# Tuning a nanobody against a universal stress protein

The target is a universal stress protein from Rhodanobacteraceae: MHRESTEAQPKSLFRHLLLPIDGSDLSLRAFSMGLELAKTFDAKVLALHVVPPFNSFAYMTELLAATELSFSQQAVQTASRYLDEAKALAKAAQVPCECHYAFGERPHQAILDAVNEHHCDLIVMATHGWHGLNRLMLGSETQKVLLQSKIPVLVCR

The starting nanobody, numbered sequentially along its chain: QLQLVESGGGLVQAGGSLRLSCTASGFTYLMGWFRQGPGKEREFVASINVPVGRTYYADSVKGRFTISRDNAKNTLYLQMNSLKSEDTAVYYCAASRLVSSDYVDSESGFYYWGKGTRVTVSS

Nothing here is measured: all structures and outcomes are computed predictions.

## 1. Position 52

What happens with asparagine in place of Val52, in the binder's CDR2 loop?

The predicted effect is negative. Valine rests against Ser72, Gln73 and Val76 on a target helix, whereas the variant cannot be placed reliably on the target. A polar amide probably suits this partly nonpolar patch less well. The starting design remains the incumbent, the best design so far.

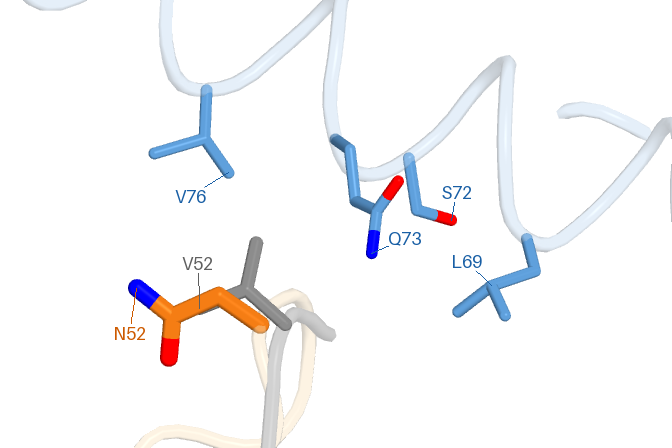
Val52 to asparagine near target Ser72, Gln73 and Val76, with the old side chain gray, the new one orange and target residues blue. Here and below, any dashes link polar atoms that lie close in one sampled model; the text goes by what most predictions agree on, which may be fewer bonds.

## 2. Positions 98 and 99

How does the binder fare with methionine in place of Leu98 and tryptophan in place of Val99, both in CDR3?

It is predicted to bind worse, so the incumbent stays. Leu98 nestles against target His100, Ala102, Ala114 and His118, while Val99 lies against target Tyr101 and pairs with its backbone. The variant has no dependable modelled arrangement. Extra bulk may disturb the pairing, but neither mutation can be blamed separately.

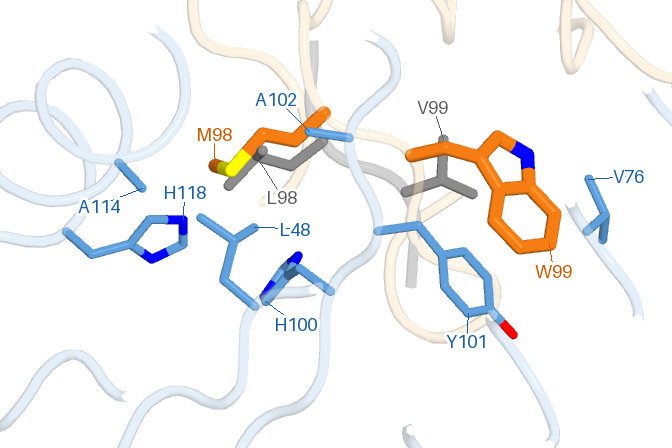
Leu98 to methionine and Val99 to tryptophan, near target His100, Tyr101 and His118.

## 3. Positions 98 and 111

What comes of aspartate in place of Leu98, with alanine in place of Tyr111 later in CDR3?

Predicted binding is essentially unchanged, and neither mutation is kept. Asp98 hydrogen-bonds to target His100 and His118, but loses leucine's contact with Ala114 and brings a negative charge near Glu117. Ala111 touches that glutamate, giving up tyrosine's hydrogen bond and packing with His118.

Binder Ser96 gains a hydrogen bond to target Glu117, and binder Ser101 takes over from Ser100 in bonding to the backbone of target Cys99. Gains and costs may cancel.

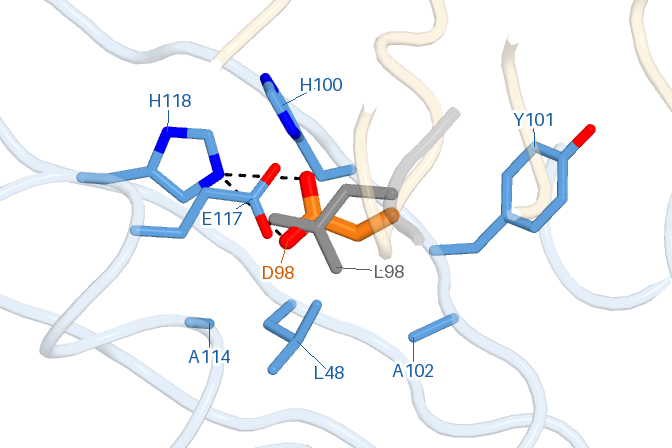
Leu98 to aspartate, near target His100, Glu117 and His118.

## 4. Position 51

Does valine in place of the binder's Pro51 make a difference?

The computed effect is about neutral. Both residues lean from CDR2 onto Phe103 in a target loop, suggesting that either small nonpolar side chain can cover the ring. The incumbent keeps proline.

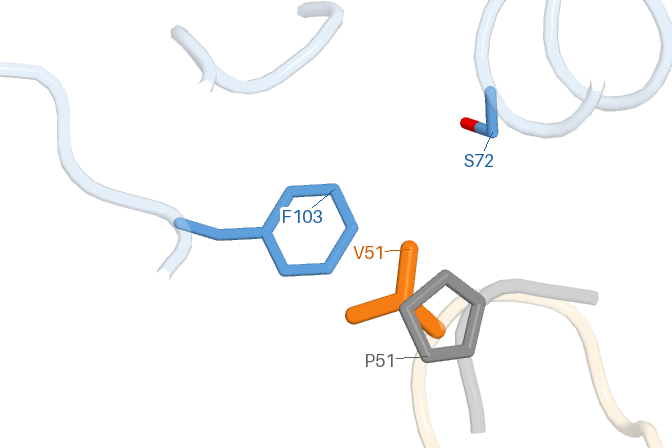
Pro51 to valine, beside target Ser72 and Phe103.

## 5. Positions 51 and 99

What if the binder carries tryptophan in place of Pro51 and methionine in place of Val99?

The pair is computed to be unfavorable and is dropped. Proline's contact with target Phe103 and valine's backbone pairing with target Tyr101 give way to an uncertain placement. Both replacements are larger, so crowding is plausible, though no contacts confirm it.

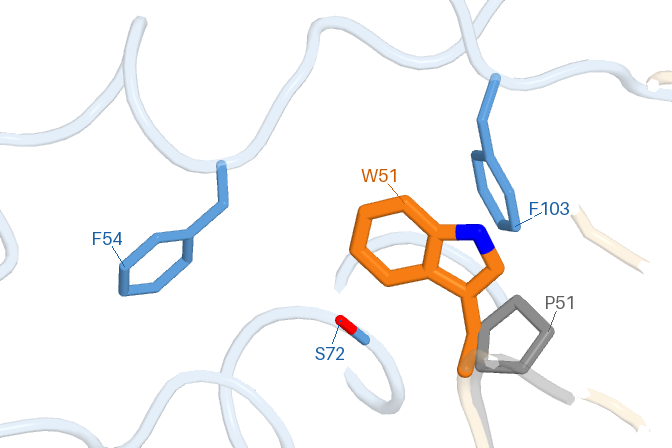
Pro51 to tryptophan, near target Phe54, Ser72 and Phe103.

## 6. Position 111

What is the effect of serine in place of the binder's Tyr111?

Predicted binding is improved, making this variant the incumbent. Tyrosine touches and hydrogen-bonds to target His118; serine does both with neighboring Glu117 on the same helix. Binder Ser96 and the Arg97 backbone also gain hydrogen bonds to Glu117, while binder Tyr112 loses one. A small hydroxyl side chain may let CDR3 settle around the glutamate.

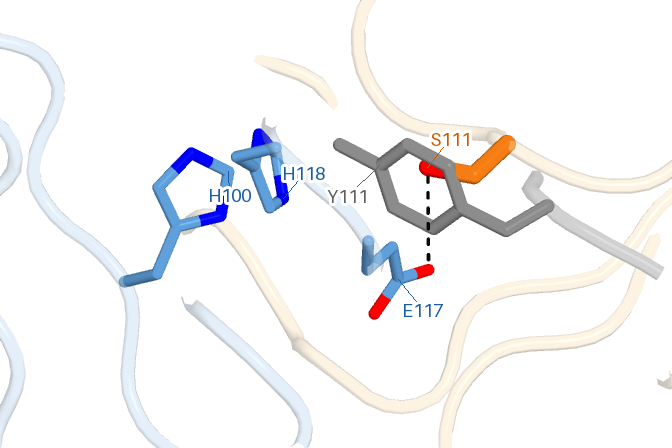
Tyr111 to serine, near target His100, Glu117 and His118.

## 7. Position 100

How does threonine in place of Ser100, in the binder's CDR3, compare?

It is predicted to diminish binding sharply, and serine stays. Serine hydrogen-bonds to the backbone of target Cys99 and touches target His100, but the variant finds no convincing position. Threonine retains the hydroxyl, so its branch next to the backbone may be what fits poorly against this target strand.

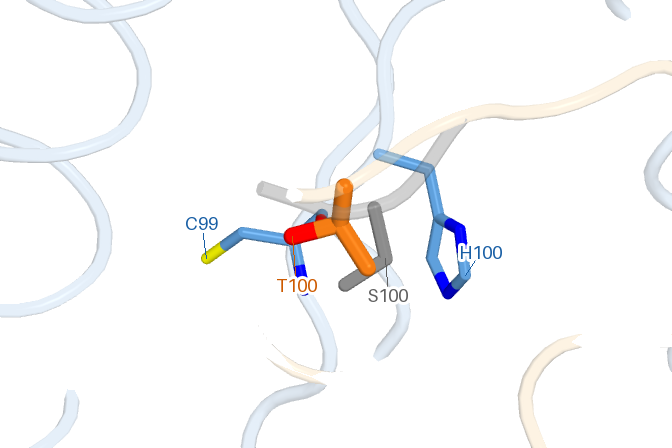
Ser100 to threonine, beside target Cys99 and His100.

## 8. Positions 29 and 99

What follows from asparagine in place of Tyr29, in CDR1, together with isoleucine in place of Val99?

This variant is predicted to bind far better and becomes the incumbent. Like tyrosine, Asn29 touches target Phe103 and hydrogen-bonds to its backbone. Ile99 preserves valine's packing and backbone pairing with target Tyr101.

Elsewhere, binder Phe27 reaches target Phe103 and binder Ser101 rests against target Cys99, while binder Val52 leaves target Gln73. The fit may be snugger, but these modest shifts neither fully explain the large gain nor show which mutation supplies it.

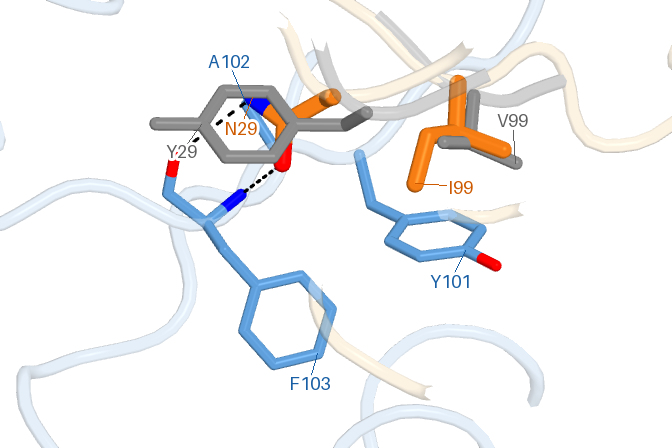
Val99 to isoleucine and Tyr29 to asparagine, along target Tyr101, Ala102 and Phe103.

## 9. Position 98

Where does threonine in place of Leu98 leave the binder?

The predicted effect is positive, and threonine joins the incumbent. It keeps leucine's current contacts with target His100 and Ala114 and adds hydrogen bonds to His100 and His118. Having both a methyl and a hydroxyl seems to suit a site that mixes nonpolar surface with polar histidine rings.

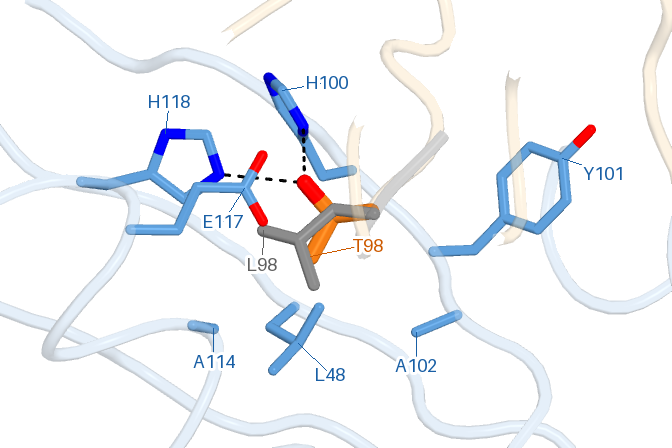
Leu98 to threonine, among target His100, Ala114 and His118.

## 10. Positions 98 and 100

What do lysine in place of Thr98 and tyrosine in place of Ser100 do to the binder?

Predicted binding is greatly reduced, so the incumbent stands. Thr98 bonds to target His100 and His118, and Ser100 touches His100; the variant's placement is too uncertain to assign contacts. Lysine may be too long to reproduce threonine's bonds, though tyrosine could also be responsible.

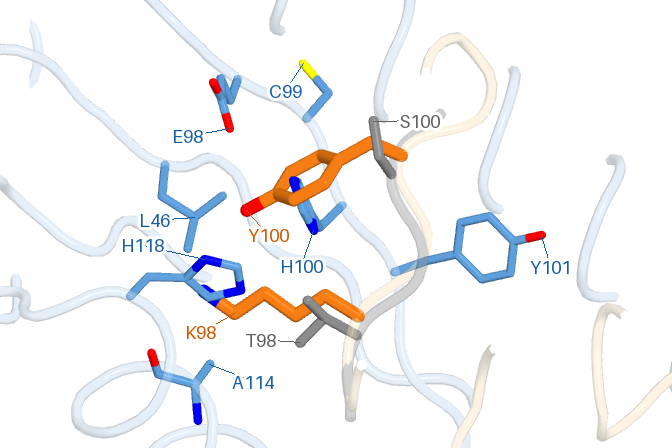
Thr98 to lysine and Ser100 to tyrosine, overlaid on the incumbent's pose near target Cys99, His100 and His118.

## 11. Positions 98 and 111

What about alanine in place of the binder's Thr98, with tyrosine in place of Ser111?

The combination is computed to be strongly unfavorable and is discarded. Ala98 only grazes its surroundings and lacks threonine's bonds to target His100 and His118. Tyr111 contacts both histidines and target Glu117, but the hydrogen bonds from binder Ser111 and Ser96 to that glutamate vanish. Losses at both positions probably contribute.

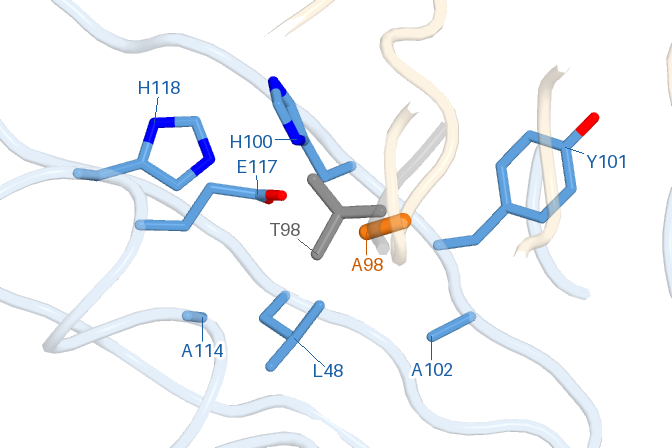
Thr98 to alanine, near target Leu48, His100 and His118.

## 12. Position 100

How does the binder respond to arginine in place of Ser100?

Predicted binding stays about level, and serine is retained. Arginine keeps the contact with target His100 and adds a salt bridge to target Glu98, which may barely repay the cost of shedding water and immobilizing a long side chain. Size alone seems not to be the obstacle here.

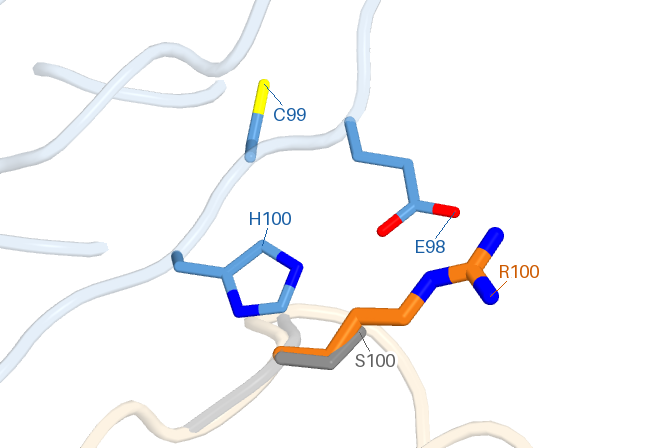
Ser100 to arginine, beside target Glu98, Cys99 and His100.

## 13. Position 27

Does asparagine in place of Phe27, in CDR1, alter the outcome?

The predicted effect is negligible, leaving the incumbent as it is. Phenylalanine touches target Phe103, whereas asparagine makes no consistent target contact. This aromatic pairing appears dispensable, perhaps because binder Asn29 and Pro51 also cover Phe103.

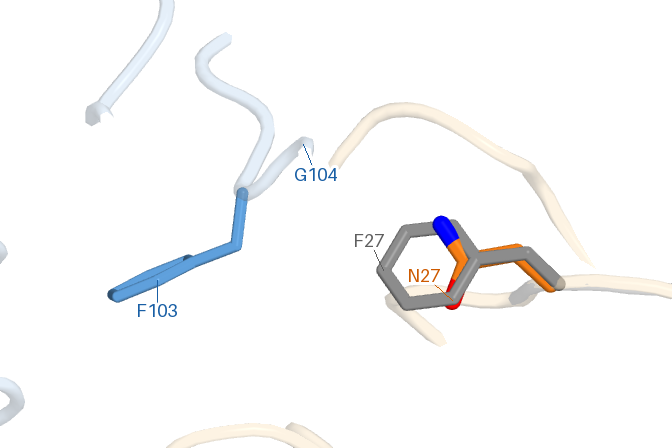
Phe27 to asparagine, near target Phe103 and Gly104.

## 14. Positions 51 and 101

What results from lysine in place of the binder's Pro51 and valine in place of its Ser101?

Together they are predicted to boost binding, and both enter the incumbent. Lys51 keeps the contact with target Phe103 and adds a salt bridge to target Glu68. Val101, in CDR3, loses serine's side-chain hydrogen bond to target Cys99 but retains the backbone pairing and extends its packing to target Leu83 and Tyr101.

Binder Val52 also regains target Gln73, while binder Thr98 adds contact with target Leu48 and a backbone hydrogen bond to Glu117. The charge pair, the nonpolar packing or both could account for the gain.

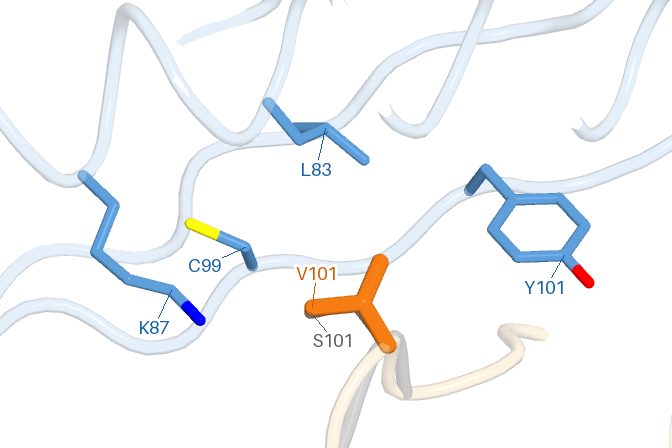
Ser101 to valine, among target Leu83, Lys87, Cys99 and Tyr101.

## 15. Position 29

What changes with isoleucine in place of the binder's Asn29?

The variant is predicted to bind worse, so asparagine stays. Isoleucine still touches target Phe103, but its side chain cannot hydrogen-bond to the backbone there. Binder Phe27 also leaves Phe103, and binder Arg97 loses its packing and salt bridge with target Asp113. The hydrogen bond, which tyrosine also makes, may help align both loops.

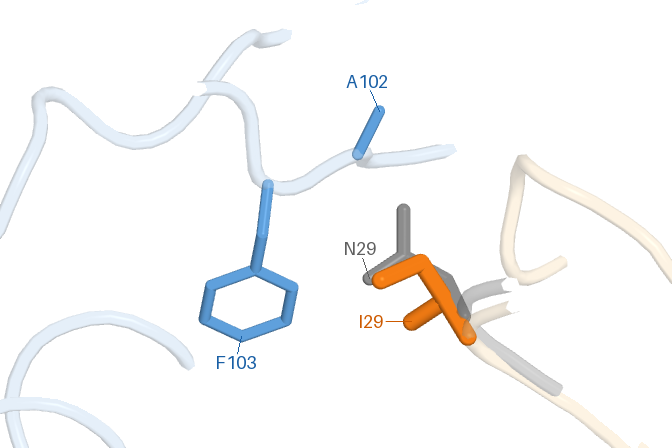
Asn29 to isoleucine, beside target Ala102 and Phe103.

## What this target wants from a binder

The best design is variant 14, predicted to bind far better than the start, with a confidently modelled interface. It carries the mutations to Asn29, Lys51, Thr98, Ile99, Val101 and Ser111.

Its sequence: QLQLVESGGGLVQAGGSLRLSCTASGFTNLMGWFRQGPGKEREFVASINVKVGRTYYADSVKGRFTISRDNAKNTLYLQMNSLKSEDTAVYYCAASRTISVDYVDSESGFSYWGKGTRVTVSS

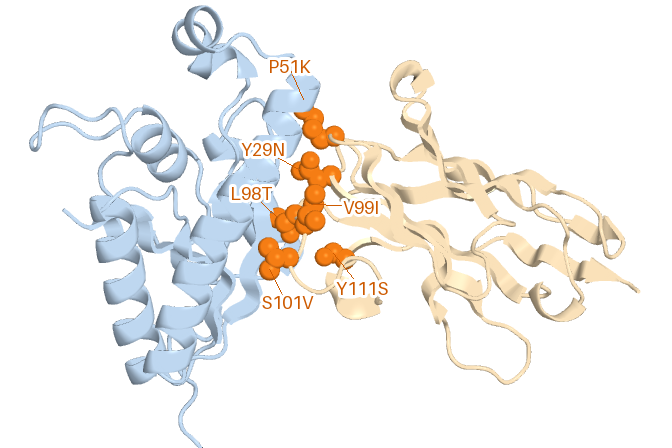
The final complex, with the target pale blue, the binder pale orange and side chains that differ from the start as orange spheres.

The predictions favor a CDR3 whose backbone pairs with the target strand at Cys99 and Tyr101, with branched nonpolar residues at binder positions 99 and 101. Binder position 98 does best with threonine, which both packs and hydrogen-bonds between target His100 and His118. A small hydroxyl at binder position 111 joins Ser96 in holding target Glu117.

Around target Phe103, they favor a hydrogen-bonding side chain at binder position 29 and an aliphatic stretch at 51, where lysine also reaches target Glu68. Binder Val52 covers the nearby helix, while binder Arg97 and Asp102 form salt bridges with target Asp113 and Lys87, respectively.

The predictions argue against asparagine at binder position 52, isoleucine at 29 and especially threonine at 100. Methionine or tryptophan at 99, tryptophan at 51, tyrosine at 100 and methionine, lysine or alanine at 98 are also suspect, although each appears only alongside another mutation.